Client: The target is a DUF3447 domain-containing protein from Trichomonas vaginalis, possibly just one domain of it: MSECLKIQEPDYDCMEYAIISHNIDFVTFLMNVYNIEIDLFYCGWFNNLESFLVYFDQTNDINKCFVDSAMFDTPSLLEYFLSHGANINEKDNNGRTALHIAVKIII

The starting minibinder is: NPSLSPFDRLAIALLLFAQRVKRELTRAALEVIREGLRSGSVDLDAIEEAIARVRKPARERLRRALQ

The two are predicted to dock like this:
């Protein structure tokens, strides 16, 4: 049982915990029951490809998903978006490009 | 792909490079964590040193690529 369900209203910290722990049942529960958006930053940083793909399947948001795919260590995911029309200069909701993310990983 | 601009090719190369760096960062950190769990304590300074050992050469390669 997730510690987050001991709180009356789960929040984004609960979703972050679910993603970090790779608990896909809890991720989808939080998304479908409480309408908490899957945080793609945590998906990428902790290599939770399954939760990332749930987000992409539900939203079909090529731009955001391409940018946040730069957080993974899975080159084939990046190449998938590039081969399906993603522009290297796409920006996420915060105005960041994939290159912004790449530099942050290195520095 | 010769149809891509030189800037696009550099950007793609940097994206792929960063993903390799991330893989190395994760492996380096996990190795220290696994050893600490076996020995009874996890040393945060050892994790930071292991991460720095990956990042230092990666930052130098990035610096050269931007010259």
């Amino acid at each position: 049982m997730s510690e987050c369900l001991k709180i009356q209203e789960p929040d984004y910290d609960c979703m972050e915990y679910a993603i970090i722990s790779h608990n896909i049942d809890f991720v989808t529960f939080l998304m479908n029951v409480y309408n908490i958006e899957i945080d793609l930053f945590y998906c990428g940083w902790f290599n939770n490809l399954e939760s990332f793909l749930v987000y992409f399947d539900q939203t079909n948001d090529i731009n955001k998903c391409f940018v946040d795919s730069a957080m993974f260590d899975t080159p084939s995911l990046l190449e998938y978006f590039l081969s399906h029309g993603a522009n290297i200069n796409e920006k996420d909701n915060n105005g960041r490009t994939a290159l912004h993310i790449a530099v942050k990983i290195i520095i | 792909n010769p149809s891509l601009s030189p800037f696009d090719r550099l950007a793609i190369a940097l994206l792929l490079f960063a993903q390799r760096v991330k893989r190395e960062l994760t492996r380096a950190a996990l190795e220290v964590i696994r050893e600490g769990l076996r020995s009874g304590s996890v040393d945060l300074d050892a994790i930071e040193e292991a991460i720095a050992r990956v990042r230092k050469p990666a930052r130098e390669r990035l610096r050269r690529a931007l010259q």

Where do they meet?

Consultant: Every structure and binding effect here is computed, not measured. The binder's first helix lays Ala11, Ile12, Leu14, Leu15, Leu16 and Ala18 on a largely helical, nonpolar target surface including Leu78, Leu82, Ile88, Leu99 and Ala102. Binder Gln19, Lys22 and Arg23 hydrogen-bond to target backbone around Trp45 and from Ser69 to Asp73. The second helix meets the target's end, Ile105 to Ile107.

Client: Does the first step, R55Q, improve predicted binding over the starting design?

Consultant: Binder Arg55 hydrogen-bonds to the backbone of target Ile105 and Ile107 and rests against Ile107. Predicted binding declines sharply, and no reliable pose emerges. Glutamine, shorter and uncharged, probably cannot reach those backbone groups as arginine does.

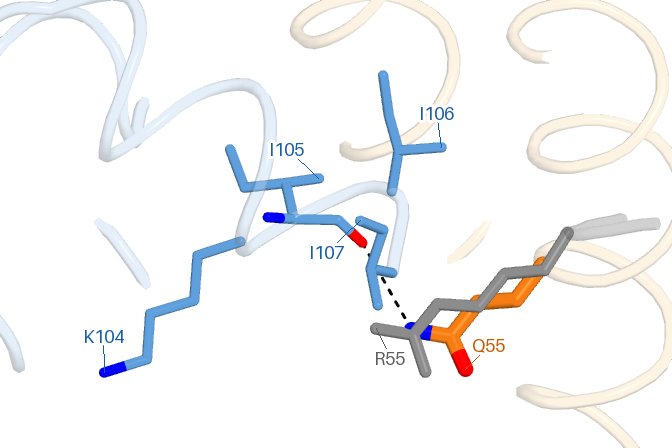
R55Q near target Lys104 to Ile107, with the old side chain gray, the new one orange and the target blue. Dashes in these pictures mark polar contacts in a single prediction; the text counts only contacts that most of the models share.

Client: What does V21Y do to computed affinity?

Consultant: Binder Val21 sits against target Ile106. The edit greatly reduces predicted affinity, leaving the binder's placement uncertain. A tyrosine ring may be too bulky there.

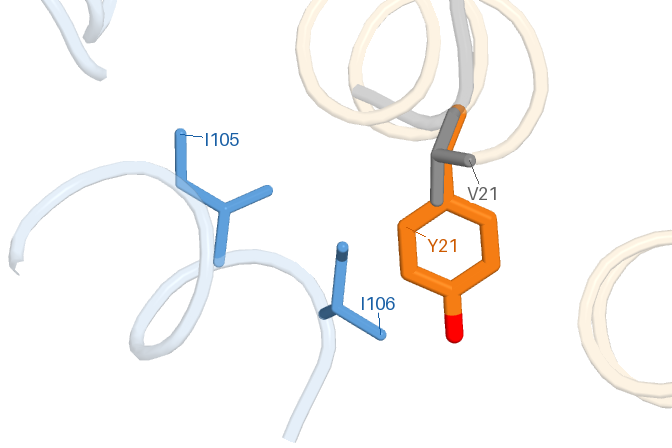
V21Y beside target Ile105 and Ile106.

Client: Is S3N with L4Y and L15I expected to gain or lose affinity?

Consultant: Binder Ser3 and Leu4, in a loop, have no stable target contact, while Leu15 touches target Leu78, Ile88, Ala98 and Leu99. The variant is predicted to gain, and becomes the current lead. Asn3 stays free, Tyr4 brushes target Leu82, and Ile15 trades Ile88 for Ala70 and Ala102. Isoleucine's branching may fit this hollow better, though the edits are not separated.

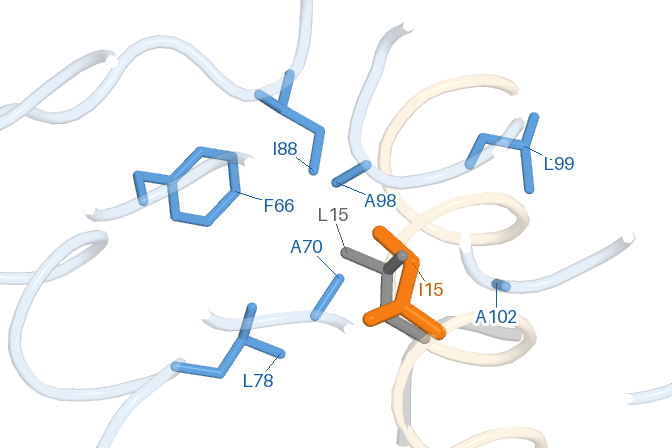
L15I among target Ala70, Leu78, Ile88, Ala98, Leu99 and Ala102.

Client: What consequence do I15N, L16F and R55E have?

Consultant: Binder Ile15 fills that hollow, Leu16 touches target Pro75 and Leu78, and Arg55 bonds to target Ile105's backbone. Modelled binding becomes far weaker, with no trustworthy pose. Burying polar asparagine could be costly, as could losing the arginine again, but no single edit can be blamed.

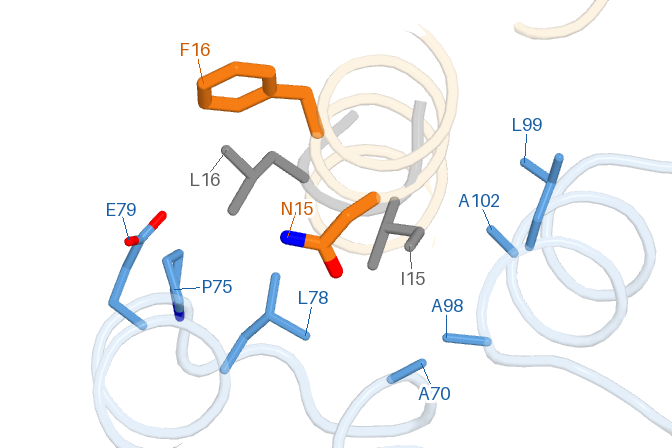
I15N and L16F laid onto the earlier design's pose, near target Pro75, Leu78, Leu99 and Ala102.

Client: Is the binder predicted to bind better or worse after A18G?

Consultant: Binder Ala18 nestles against target Ala102, Ile105 and Ile106. Predicted binding is similar, so the lead stays. Glycine only grazes them, but binder Val21 and Lys22 pick up Ile105, perhaps offsetting the missing methyl group.

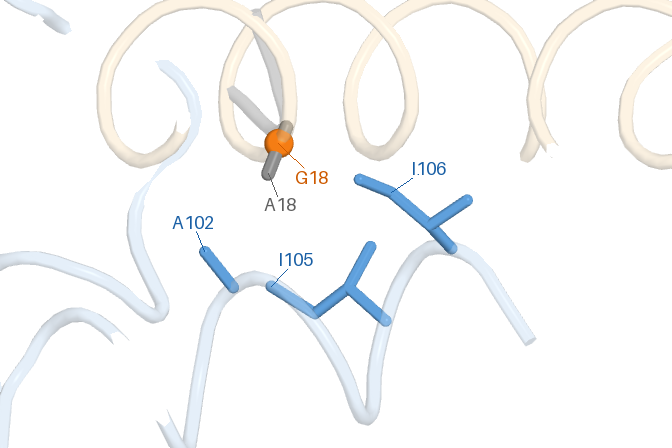
A18G facing target Ala102, Ile105 and Ile106.

Client: Do L14Q, L16Q and Q19M improve on the current lead?

Consultant: Binder Leu14 touches target Leu99, and Leu16 touches Pro75 and Leu78. Gln19 bonds to the backbone of target Ser69 and Phe72. No, predicted binding is on a par, and the lead stays. Gln14 hardly reaches Leu99, Gln16 keeps Leu78, and Met19 gives up the hydrogen bonds to lie along target Phe72 to Pro75 and Leu78. That packing may compensate for the losses.

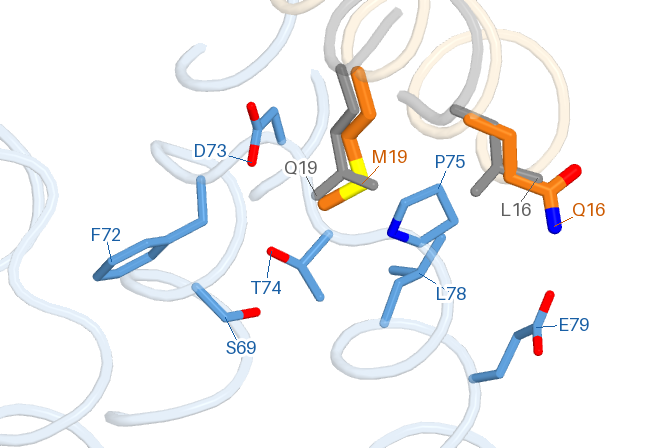
Q19M and L16Q near target Ser69, Phe72 to Pro75, and Leu78.

Client: What does L14I do to modelled affinity?

Consultant: The lead still has Leu14 against target Leu99. The edit raises predicted affinity and joins the current lead. Ile14 keeps the same partner, while binder Arg55 gains contact with target Ile106. A subtle improvement in seating is possible, but the contacts do not really explain the gain.

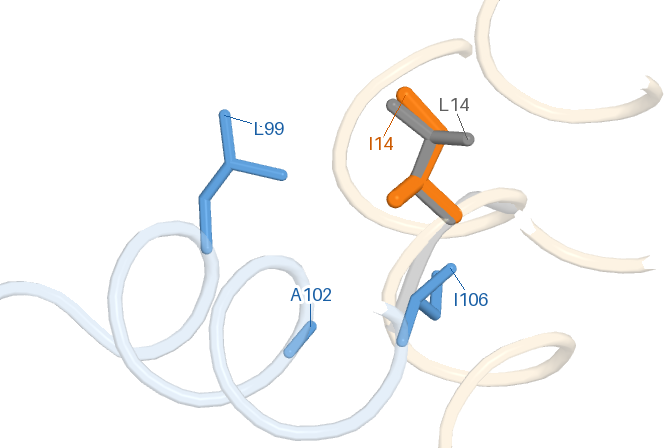
L14I with target Leu99, Ala102 and Ile106.

Client: Are A11S, A58P and L62Y expected to gain or lose affinity?

Consultant: Binder Ala11 touches target Leu99, Ala58 skims Ile106, and Leu62 rests on Val103 and Ile106. The variant is predicted to lose heavily, and the pose becomes unreliable. Proline could disrupt the second helix, tyrosine could crowd the target, and serine adds polarity at a nonpolar contact. Any might contribute.

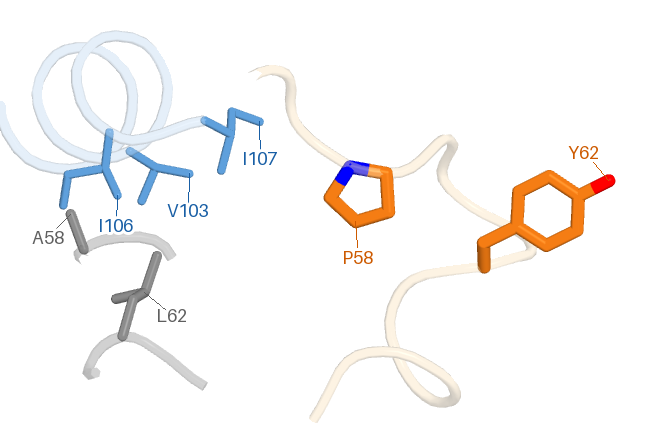
L62Y and A58P laid onto the earlier design's pose, near target Val103, Ile106 and Ile107.

Client: What follows from F17L, A18G and L25I?

Consultant: Binder Phe17 touches target Ile106, Ala18 meets Ala102, Ile105 and Ile106, and Leu25 grazes Ile105. Computed binding is essentially unchanged, so none is kept. Leu17 and Ile25 retain their partners, Gly18 loosens its contacts, and binder Val21 again picks up Ile105. The aromatic ring at 17 seems dispensable in this combination.

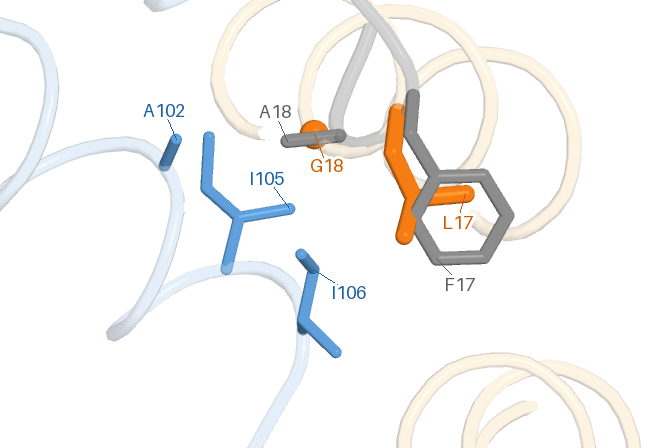
A18G and F17L beside target Ala102, Ile105 and Ile106.

Client: Is predicted binding better or worse after A11L, I15M and R59L?

Consultant: Binder Ala11 touches target Leu99, Ile15 contacts Leu78, Ala98, Leu99 and Ala102, and Arg59 lies on Ile106 and Ile107. Much worse, by prediction. Leu11 keeps Leu99, Met15 leaves Leu78 and reaches Phe66 and Ile88, and Leu59 scarcely meets its partners. Longer side chains at 11 and 15 may unseat the helix, though their effect cannot be separated from that of R59L.

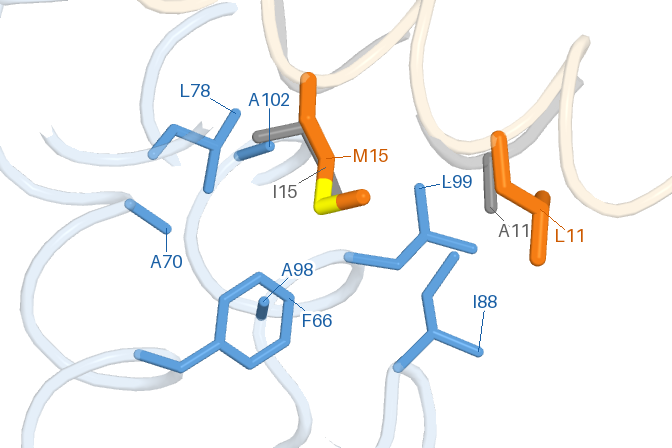
I15M and A11L among target Phe66, Leu78, Ile88, Ala98, Leu99 and Ala102.

Client: Does D8E improve computed binding?

Consultant: Binder Asp8 leans on target Ile88. No, modelled binding stays level, and the edit is dropped. Glutamate preserves both charge and contact, so its extra length apparently adds little.

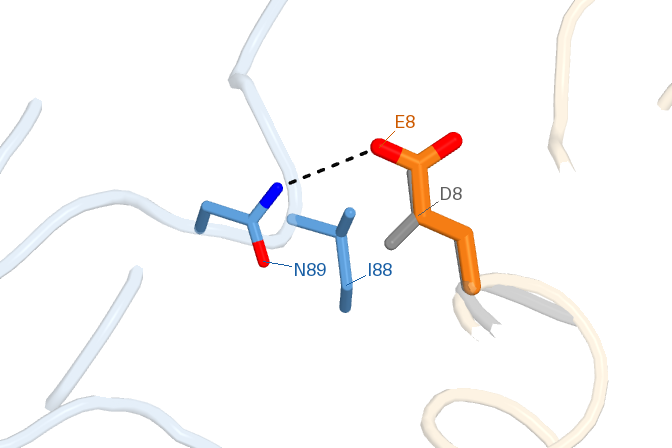
D8E beside target Ile88 and Asn89.

Client: How is R59K expected to affect affinity?

Consultant: Binder Arg59 lies across target Ile106 and Ile107. The edit leaves predicted affinity about where it is, and the lead stands. Lysine keeps only Ile107, while binder Asp8 gains a hydrogen bond to target Asn89. Arginine's head group seems unnecessary here.

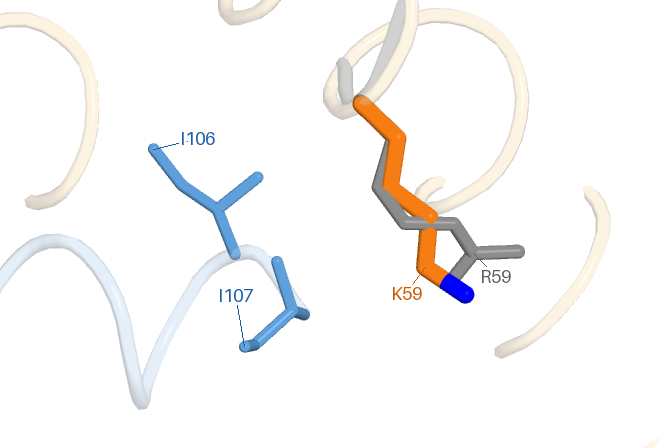
R59K next to target Ile106 and Ile107.

Client: Is L16F alone likely to gain or lose?

Consultant: Binder Leu16 covers target Pro75 and Leu78. Likely neither: predicted affinity holds, and Leu16 stays. The ring also reaches Glu79 and Leu82, but binder Ile12 loses Leu82 and Lys22 loses its bond to target Asn47, perhaps cancelling any benefit. This points to I15N or R55E as the trouble in the earlier combination.

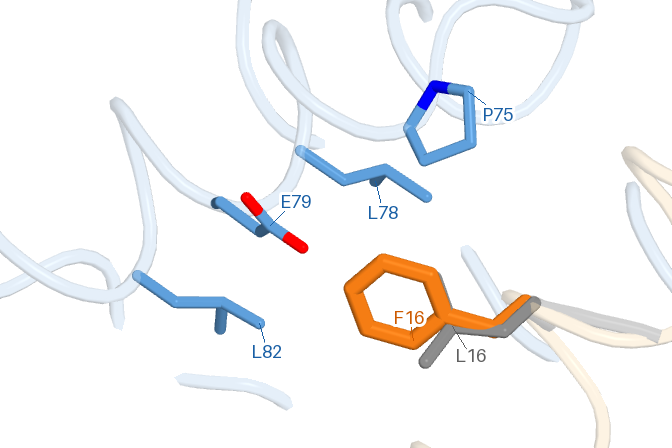
L16F over target Pro75, Leu78, Glu79 and Leu82.

Client: What consequence do D8S, I15L and L37P have?

Consultant: Binder Asp8 touches target Ile88, Ile15 sits in its hollow, and Leu37 has no lasting target contact. Predicted binding becomes weaker. Ser8 only brushes Ile88, Leu15 swaps Leu99 and Ala102 for Ile88, and Pro37 stays off the target. This fits a preference for isoleucine at 15, but proline may also destabilize the first helix.

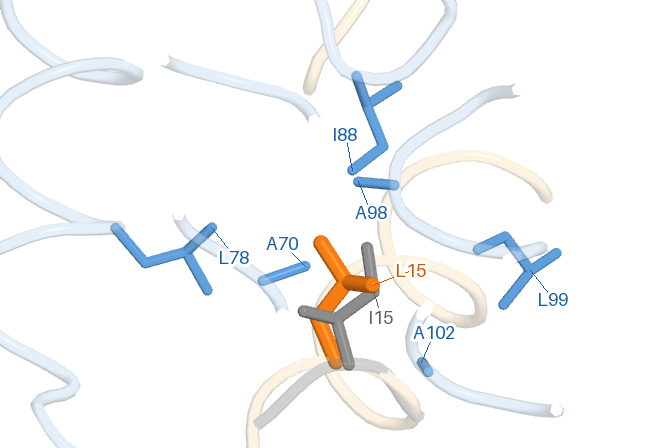
I15L among target Leu78, Ile88, Ala98, Leu99 and Ala102.

Client: With Q19R, V21I and R23A, is the binder predicted to bind better or worse?

Consultant: Binder Gln19 bonds to the backbone of target Ser69 and Phe72, Arg23 to that of Asp73, and Val21 now just grazes Ile106. Far worse, the prediction says, with no dependable pose. Since a variant with Met19 holds up, losing glutamine's bonds may not be the whole cause. Arginine's bulk and charge, the lost Arg23 bond or crowding at 21 could each matter.

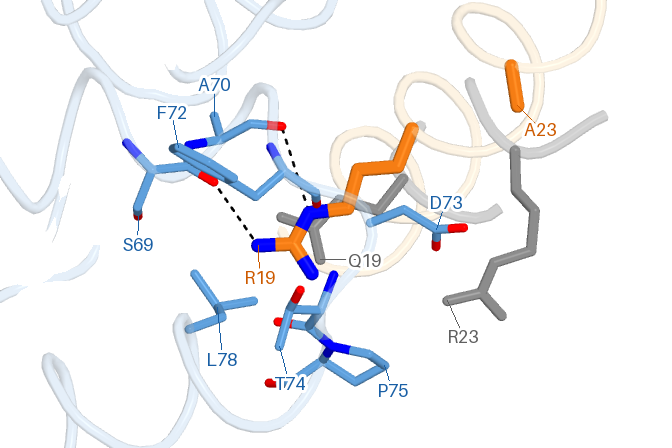
Q19R and R23A near target Ser69, Phe72 and Asp73.

Client: Does R59E improve on the current lead?

Consultant: The lead's Arg59 rests on target Ile106 and Ile107. No, predicted binding is comparable, so arginine stays. Glu59 retains Ile107, which binder Leu62 now touches as Arg55 loses it. With even the opposite charge tolerated, position 59 probably contributes through its carbon chain.

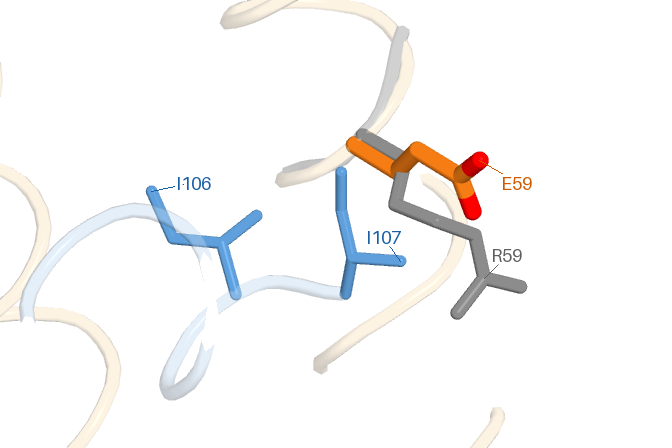
R59E against target Ile106 and Ile107.

Client: What do D8E, L16R and A18G do to computed affinity?

Consultant: Binder Asp8 touches target Ile88, Leu16 covers Pro75 and Leu78, and Ala18 meets Ala102, Ile105 and Ile106. The edits leave predicted affinity much the same and are not kept. Glu8 holds Ile88, Gly18 makes only light contact, and Arg16 forms a salt bridge with target Glu79. That pairing may simply replace the lost nonpolar packing.

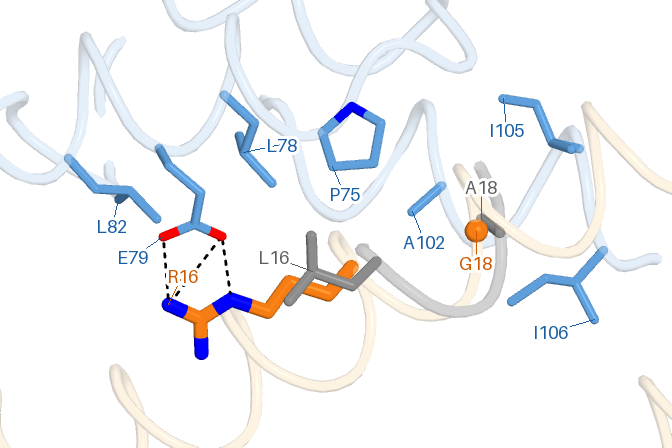
L16R and A18G with target Pro75, Leu78, Glu79, Ala102, Ile105 and Ile106.

Client: Which design comes out best overall?

Consultant: The one carrying S3N, L4Y, L14I and L15I, predicted to bind far better than the start, with a confidently modelled interface: NPNYSPFDRLAIAIILFAQRVKRELTRAALEVIREGLRSGSVDLDAIEEAIARVRKPARERLRRALQ

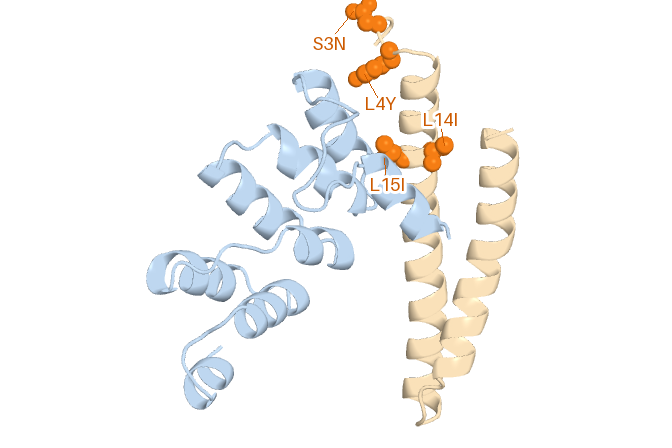
The final complex, with the target pale blue, the binder pale orange and side chains that differ from the start as orange spheres.

Client: So what does this target want from a binder?

Consultant: The predictions favor a nonpolar helix face with isoleucine at binder positions 14 and 15, against target Leu99 and the hollow lined by Leu78, Ala98 and Ala102. Only Ile14's benefit is isolated. They favor Arg55 bonding to the target's terminal backbone, and small residues at 11, 18 and 21, although the evidence at 11 comes from combined edits.

The best design also keeps Gln19, Lys22 and Arg23 bonded to target backbone, and Phe17 and Leu62 on target Ile106, though none is tested alone. Position 16 accepts varied chemistry, and 59 takes long side chains of either charge.

The predictions argue most clearly against glutamine at 55 and tyrosine at 21. Less directly, they discourage polar or longer residues at 15, prolines within the helices, and changing Gln19 to arginine while removing Arg23.